# Side-chain replacements in a minibinder against a SnoaL-like domain

A binder at this site has to cover a helix bearing exposed hydrocarbon while accommodating the charged side chains and backbone polar groups around it. The target was a SnoaL-like domain-containing protein from Actinomycetes, and the binder had 85 residues. All structures and outcomes here are computed predictions, untested by experiment.

Target sequence: MSLTYQQQYVLDGLAGRAAILNLDARHNRLYSDGDLVGWITTFRHSGATYVRSGESFNDLRTAFDGGGGLRLVTVDHEIVVDGVDATQKCVALLLRDNQLQASGTFTDRLVYERGGWYFTSRALEWDHATRESALSV

Starting binder: GTLRVQLDLEVVRQAASRLGLKPPDDFGDDDYQEIRNILVEGGYPFLQEDEDGNPWIVIANEEQAQQLFEAIQRAFEEVKRRKGQ

Modelled complex:
């Protein structure tokens, strides 16, 4: 049994979404674990950019601010797959000791290459912070 | 392998769009929610629940994919019919 072109197109979109959600989970785990080296592997090998609350980072090693008891969670992922490219928007939540420290939005671009999806850019804008947040909002 | 995707409004909307289904001008989130409800309530039988009770579509092979696409199409047309009443 074989799928039509249109049906394969639907499956490619679903598969891309599933793979990108797994990438999100891996990114968030590595951030929360304080694993800089692992965290960098969720981004494209070269040319990836990171923006946090208006500050741009062209060197991901200097952008990394994970670990330290922080837990990053993302929800409400809006993912659009277009061939080997994708865009994402999602809600970001940052917790410490199960207490919300900040909430905001990721706006992302991704590429499929070498058998996997990678972020080419992530822009994080913190919209809300609690009384104990050390983050600039 | 087996593809697993959480069945939410965005998945329903994007699958319908890629199937070439044309929503009436007055289709909104409530209509896509109703489509999702039809799928959950038996329209597509290969669902799994996660620990929070959220439904996930499971596609283990091309036959299940065909059944999913037919179920989405049927649910879409049913919601159009209901909305026209």
């Amino acid at each position: 049994m074989s799928l039509t072109y249109q049906q394969q197109y639907v499956l490619d979109g679903l598969a891309g979404r599933a793979a990108i959600l797994n990438l999100d989970a891996r990114h968030n785990r590595l951030y929360s674990d304080g694993d800089l080296v692992g965290w960098i592997t969720t981004f494209r090998h070269s040319g990836a950019t990171y923006v946090r609350s208006g500050e741009s980072f062209n060197d991901l090693r200097t952008a990394f601010d994970g670990g330290g008891g922080l837990r990053l969670v993302t929800v409400d992922h809006e993912i659009v797959v277009d061939g080997v490219d994708a865009t994402q928007k999602c809600v970001a939540l940052l917790l410490r000791d199960n207490q919300l420290q900040a909430s905001g939005t990721f706006t992302d671009r991704l590429v499929y290459e070498r058998g996997g999806w990678y972020f080419t850019s992530r822009a994080l804008e913190w919209d809300h912070a609690t009384r104990e947040s050390a983050l600039s909002v | 392998g087996t593809l697993r995707v959480q069945l939410d409004l965005e998945v329903v909307r994007q699958a319908a769009s890629r199937l070439g289904l044309k929503p009436p001008d007055d289709f909104g989130d409530d209509d896509y929610q109703e489509i999702r409800n039809i799928l959950v309530e038996g329209g597509y039988p290969f669902l799994q629940e996660d620990e929070d009770g959220n439904p996930w579509i499971v596609i283990a092979n091309e036959e299940q994919a065909q059944q999913l696409f037919e179920a989405i199409q049927r649910a879409f047309e049913e919601v159009k019919r209901r909305k026209g009443q």

Each design was compared with its parent, the best design up to that point. Replacements always refer to the binder.

## L21Y

Here L21Y lowered predicted binding. The parent's loop leucine had no steady target contact, and the variant could not be placed reliably, so the contacts left the loss unexplained.

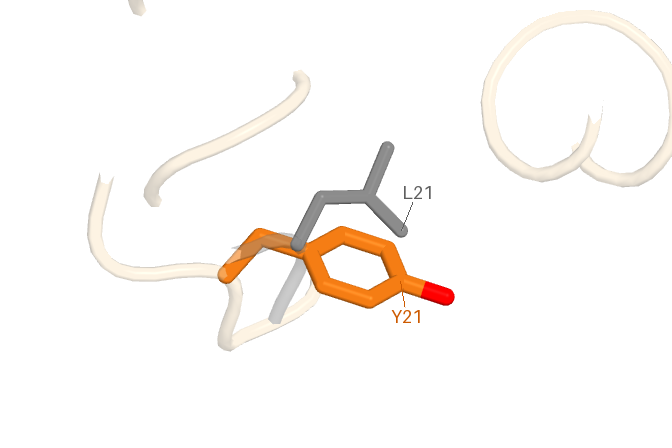
L21Y, with no target residue close enough to draw; close-ups show old side chains in gray, new ones in orange and target residues in blue. These views use one predicted model apiece and draw its polar contacts as dashes; a bond that most other predictions lack is treated as absent in the text.

## D8T

After D8T, predicted affinity was about the same. The loop aspartate had formed a salt bridge with target R17, which neutral threonine only grazed. That charge pair seemed dispensable, and D8 stayed.

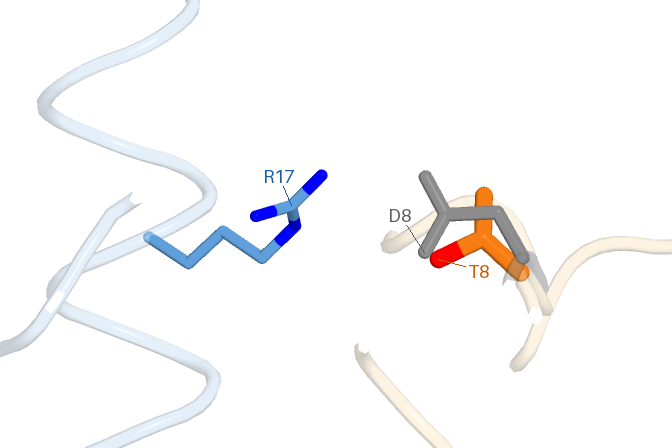
D8T beside target R17.

## E10I + L68K

Within the binder, E10I + L68K decreased predicted affinity. E10, in helix 1, had rested against target E78, while L68, in helix 3, brushed target L14. The variant's placement was uncertain. Hydrocarbon at a polar edge or charge beside a leucine could each have been costly.

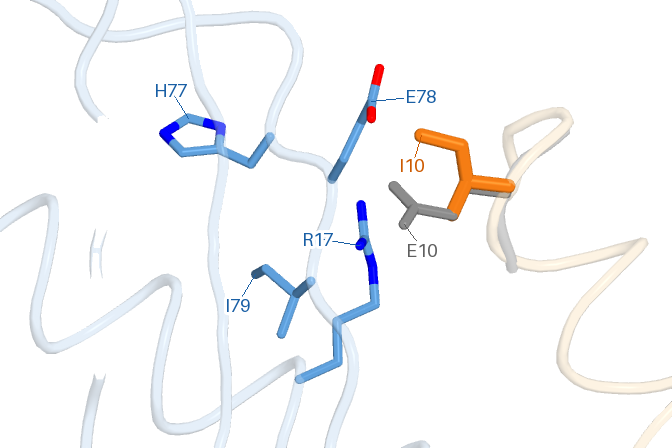
E10I laid onto the parent's pose, near target R17, H77, E78 and I79.

## V5Y + Q66H

V5Y + Q66H gave a worse binder in the prediction. V5, in strand 1, had lain against target L14; Q66, in helix 3, had touched target M1 and hydrogen-bonded to Q7. Either ring might have fitted poorly, but no dependable pose emerged.

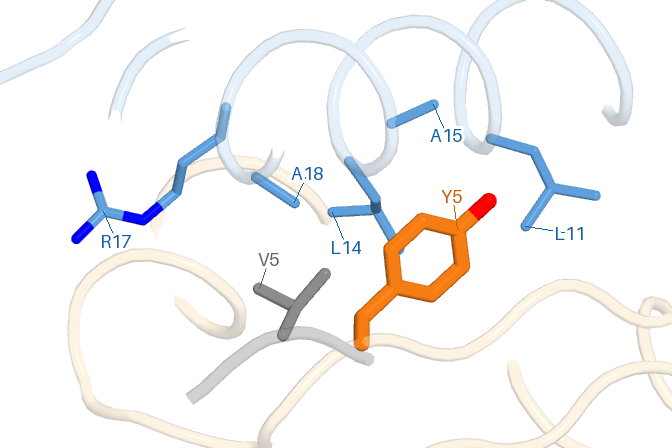
V5Y near target L11, L14, A15, R17 and A18.

## V5I

Versus the parent, V5I was predicted to be the weaker binder, with an unresolved binding mode. Isoleucine adds just one methylene, suggesting little spare room where valine met target L14.

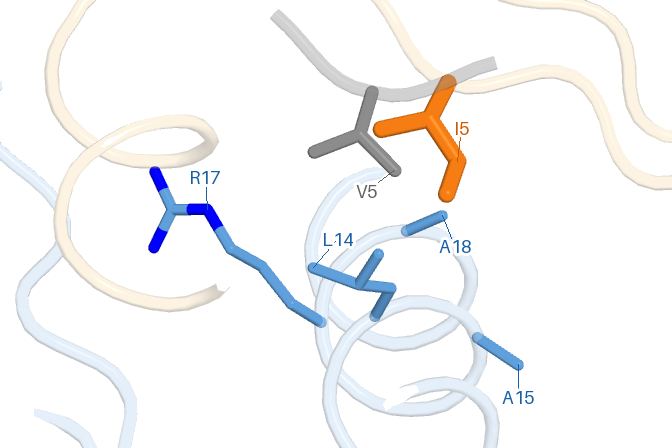
V5I near target L14, A15, R17 and A18.

## G20A

Here G20A kept predicted binding roughly steady. The loop glycine had only skimmed target Q6. The alanine variant lacked a trustworthy pose, leaving the tie doubtful, and the starting design remained the parent.

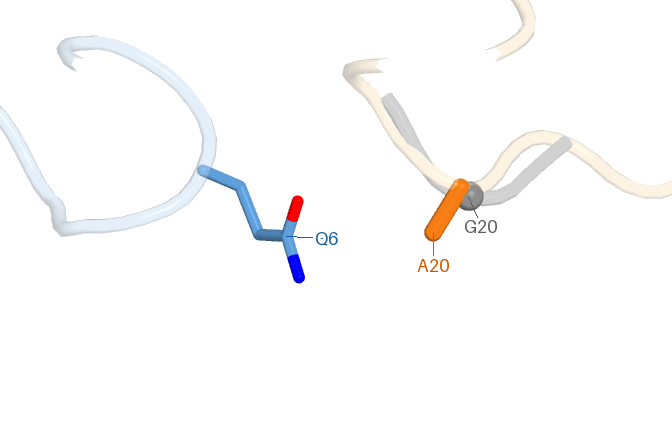
G20A beside target Q6.

## E10Q + S17E

After E10Q + S17E, predicted affinity was much higher. Q10 kept the contact with target E78 and added hydrogen bonds to target R17 and the H77 backbone. An amide can donate as well as accept, and it removes a negative charge beside E78. Binder position 17, also in helix 1, made no steady contact before or after. Glutamine was thus the likelier cause, though it was not isolated. This pair became the parent.

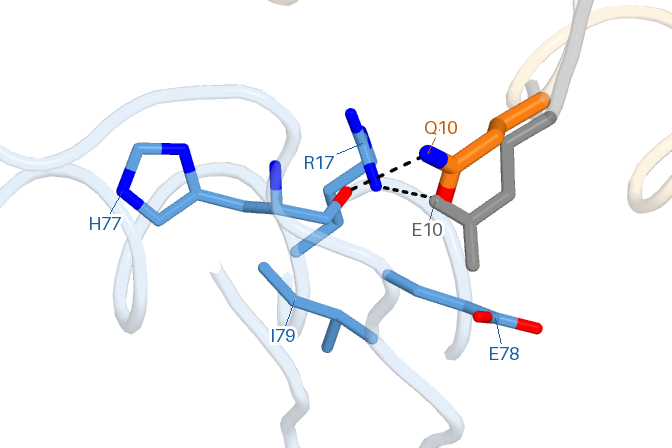
E10Q among target R17, H77, E78 and I79.

## V5W + R18V

Within the binder, V5W + R18V sharply decreased predicted affinity, leaving no reliable pose. R18, in helix 1, had hydrogen-bonded to the backbone of target Y9 and V81 while lying along Y9, V10 and G13. Valine cannot supply those bonds, and tryptophan may have crowded the contact with target L14.

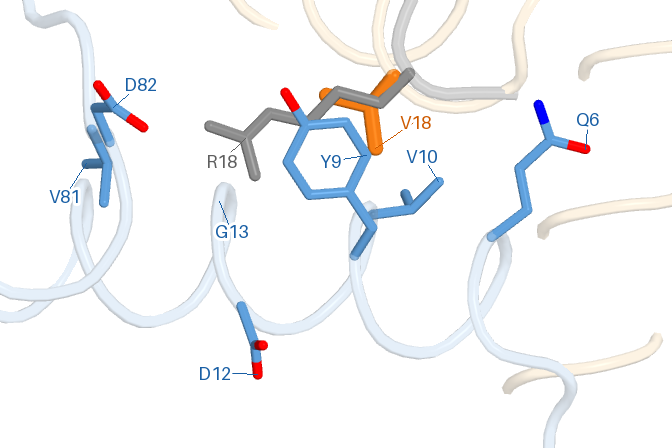
R18V laid onto the parent's pose, near target Y9, V10, G13 and V81.

## Q10E + Q66L

Q10E + Q66L made for a worse predicted binder. Glutamate lost the hydrogen bonds to target R17 and H77 and only brushed E78 and I79. L66 kept glutamine's contact with target L3 but lost its bond to Q7. Either loss could have mattered.

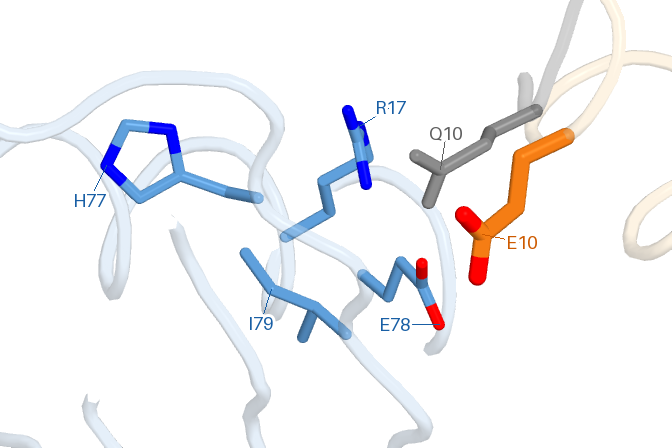
Q10E near target R17, H77, E78 and I79.

## L3E + D8H

Versus the parent, L3E + D8H was predicted to be far weaker, and its position was uncertain. Binder L3, in strand 1, had covered target L14 and A15, a poor setting for a carboxylate. H8 also gave up the acid paired with target R17, but the tolerance of D8T made L3E the stronger suspect.

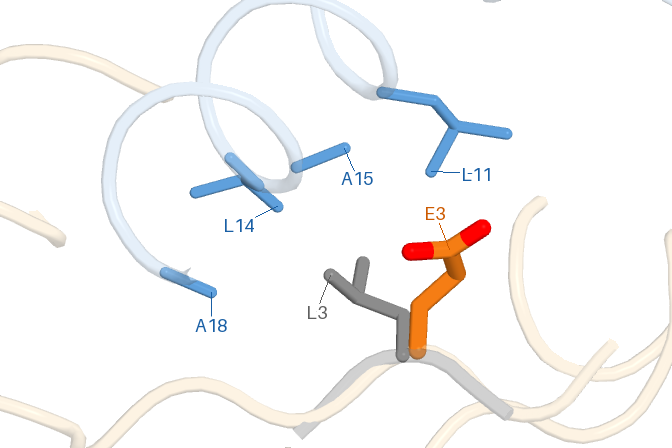
L3E laid onto the parent's pose, near target L11, L14, A15 and A18.

## R18S + F69Q

Here R18S + F69Q greatly lowered predicted binding and gave no credible pose. Serine is probably too short to reach the target backbone as arginine had. Glutamine also put a polar group where F69, in helix 3, had covered target Q7, V10 and L11.

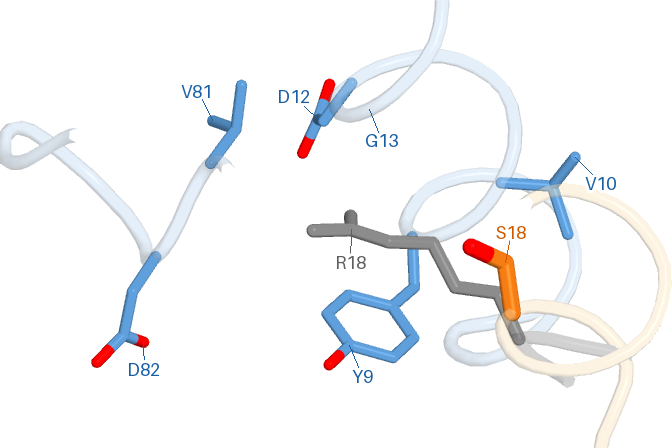
R18S laid onto the parent's pose, near target Y9, V10, G13 and V81.

## E62D + F69Y

After E62D + F69Y, predicted affinity was lower. D62, in helix 3, still touched target L3, as binder A65 now did too. Y69 retained phenylalanine's contacts and hydrogen-bonded to the target Q7 backbone, while binder Q10 lost its bond to target H77. The new bond may not have repaid the cost of stripping water from a hydroxyl, although the shorter acid could also have been responsible.

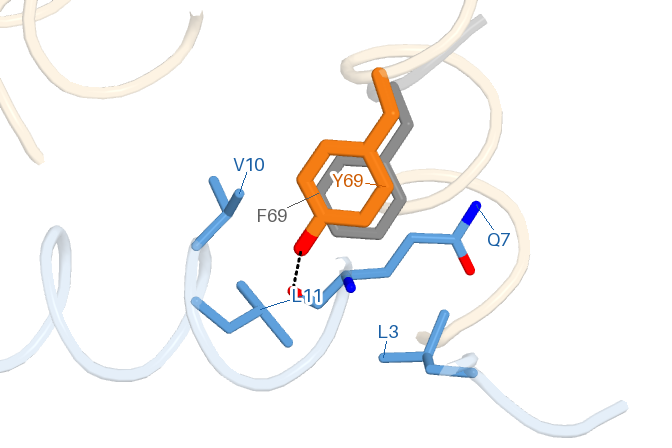
F69Y near target L3, Q7, V10 and L11.

## L3F + A65M

Within the binder, L3F + A65M greatly decreased predicted affinity. L3 had met target L14 and A15, and A65, in helix 3, had met target L11. Both replacements added hydrophobic bulk, so crowding was plausible, but the pose was too uncertain to show it.

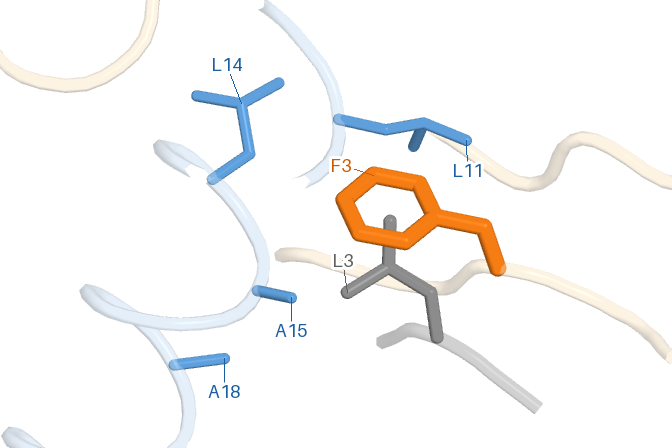
L3F near target L11, L14, A15 and A18.

## R18L

R18L alone produced a much worse predicted binder, without a settled pose. Leucine offers hydrocarbon for target V10 but no side-chain donors for the Y9 and V81 backbone. Arginine's reach and polar tip therefore appeared important.

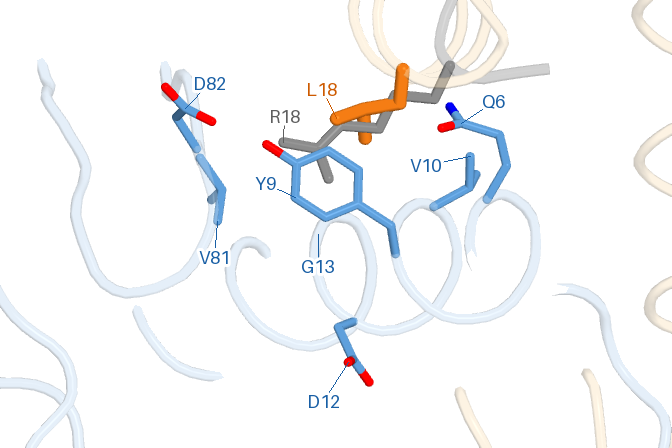
R18L near target Y9, V10, G13 and V81.

## F69L

Versus the parent, F69L was probably the stronger binder, according to the model. Leucine kept contact with target Q7 and V10 but released L11. Binder L19 gained contact with target Q6, and binder Q14 shifted its backbone hydrogen bond from target I79 to G13. Binder Q10 lost its bonds to target R17 and H77. The smaller side chain may have let the interface settle differently, though the contacts did not clearly explain the gain. F69L was carried forward.

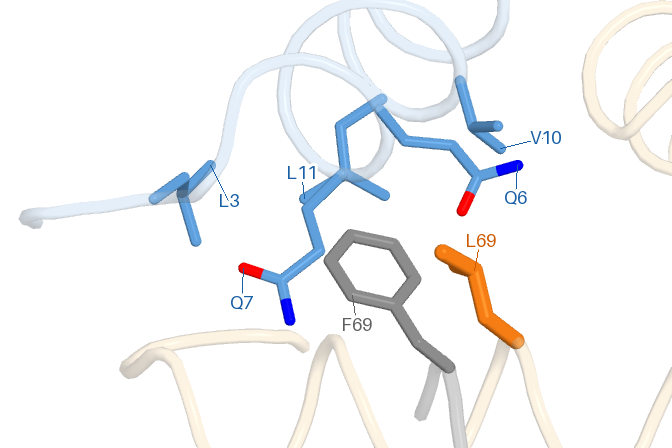
F69L near target Q6, Q7, V10 and L11.

## Q10D

Here Q10D sharply lowered predicted binding. Glutamine had by now only grazed target R17, H77 and E78, whereas aspartate formed a salt bridge with R17. Desolvation and repulsion from target E78 may have outweighed that attraction, consistent with the poorer showing of designs carrying glutamate here.

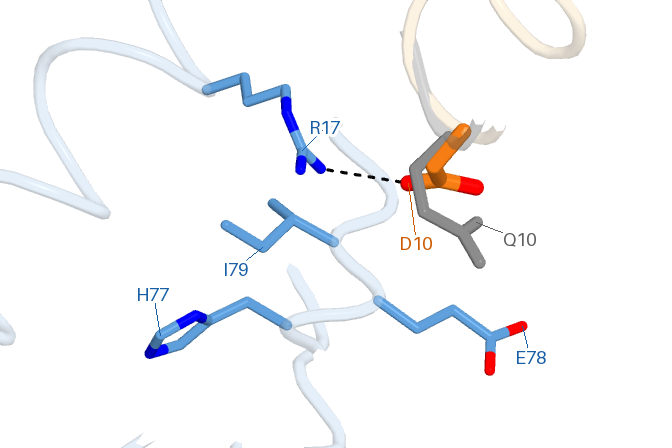
Q10D near target R17, H77, E78 and I79.

## Q14M + L68F

After Q14M + L68F, predicted affinity was higher. M14, in helix 1, gave up the hydrogen bond to target G13 but extended across G13, L14 and R17. F68 sat against target L14, which leucine had only brushed. Fuller burial of L14 plausibly helped, though neither replacement was tried alone. Both entered the parent.

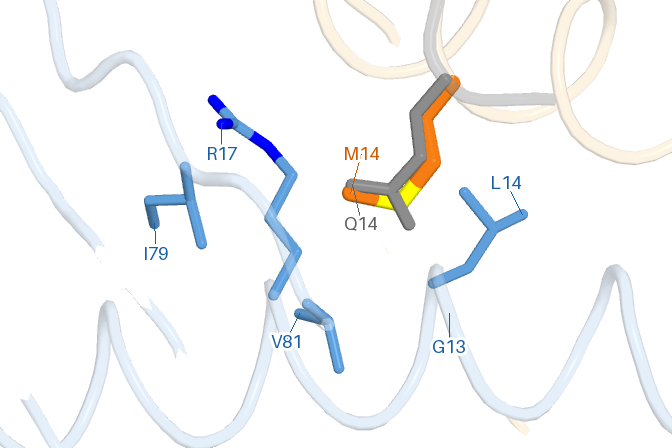
Q14M near target G13, L14, R17, I79 and V81.

## V11L + R18H

Within the binder, V11L + R18H strongly decreased predicted affinity, and the placement became unreliable. Histidine can donate hydrogen bonds but probably lacked arginine's reach to target Y9 and V81. Enlarging V11, in helix 1, might also have disturbed its contact with target L14.

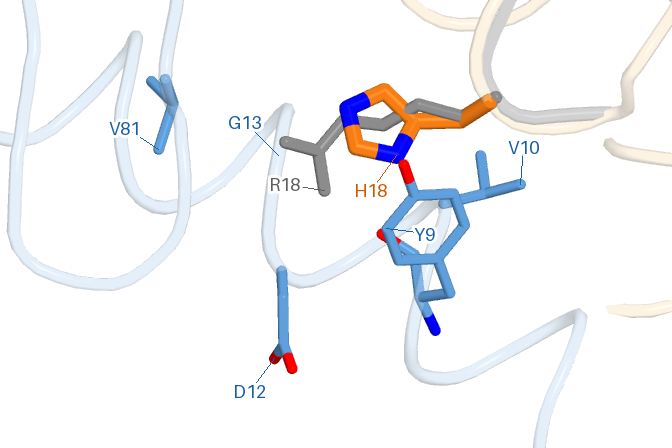
R18H laid onto the parent's pose, near target Y9, V10, G13 and V81.

## E62R + F68M

E62R + F68M yielded a worse predicted binder. R62 traded glutamate's hydrogen bond to target Q7 for one to the S2 backbone, touching M1 and L3. M68 still met target L14, and binder Q10 regained its bonds to target R17 and H77. However, binder L3 and I59 lost contact with target L11, and binder A65 with Q7. Looser coverage of the helix may have outweighed the polar gains.

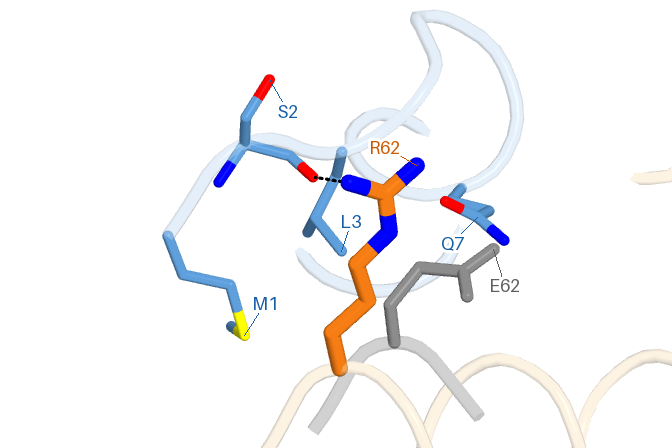
E62R near target M1, S2, L3 and Q7.

## The resulting binder

The best design carried E10Q + Q14M + S17E + L68F + F69L. It had a confidently modelled interface and was predicted to bind far better than the start.

Final binder: GTLRVQLDLQVVRMAAERLGLKPPDDFGDDDYQEIRNILVEGGYPFLQEDEDGNPWIVIANEEQAQQFLEAIQRAFEEVKRRKGQ

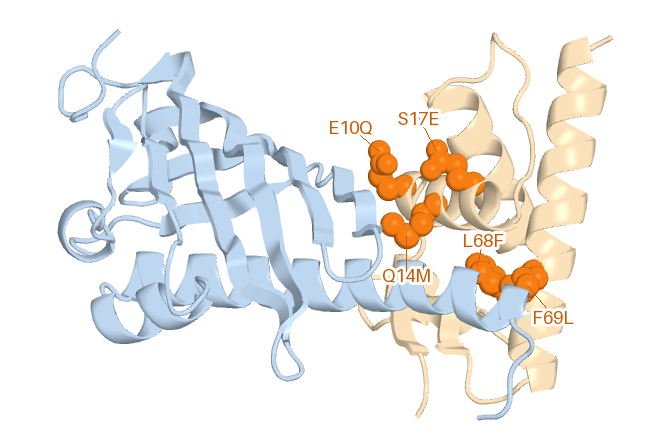
The final complex, with the target pale blue, the binder pale orange and side chains differing from the start as orange spheres.

## What this target wants

The predictions favored closely fitted hydrophobic coverage of the target helix. Binder L3, V5, V11, M14 and F68 gathered around target L14, binder L3 and I59 covered L11, and binder L19 and L69 covered V10. Size mattered in both directions: valine beat isoleucine at position 5 and leucine beat phenylalanine at 69, while methionine at 14 and phenylalanine at 68 helped as a pair.

Among polar positions, the clearest preference was for arginine at binder position 18, reaching the backbone of target Y9 and V81. Every design that replaced it fared much worse. Position 10 favored neutral glutamine beside target R17 and E78. Binder E62 and Q66 hydrogen-bonded to target Q7, though neither was replaced alone.

The predictions argued against acids at position 10, shorter side chains at 18, extra bulk at 5 and, less certainly, charge or bulk at 3. A salt bridge to target R17 was a poor guide by itself: losing one changed little, and gaining one accompanied a large predicted loss.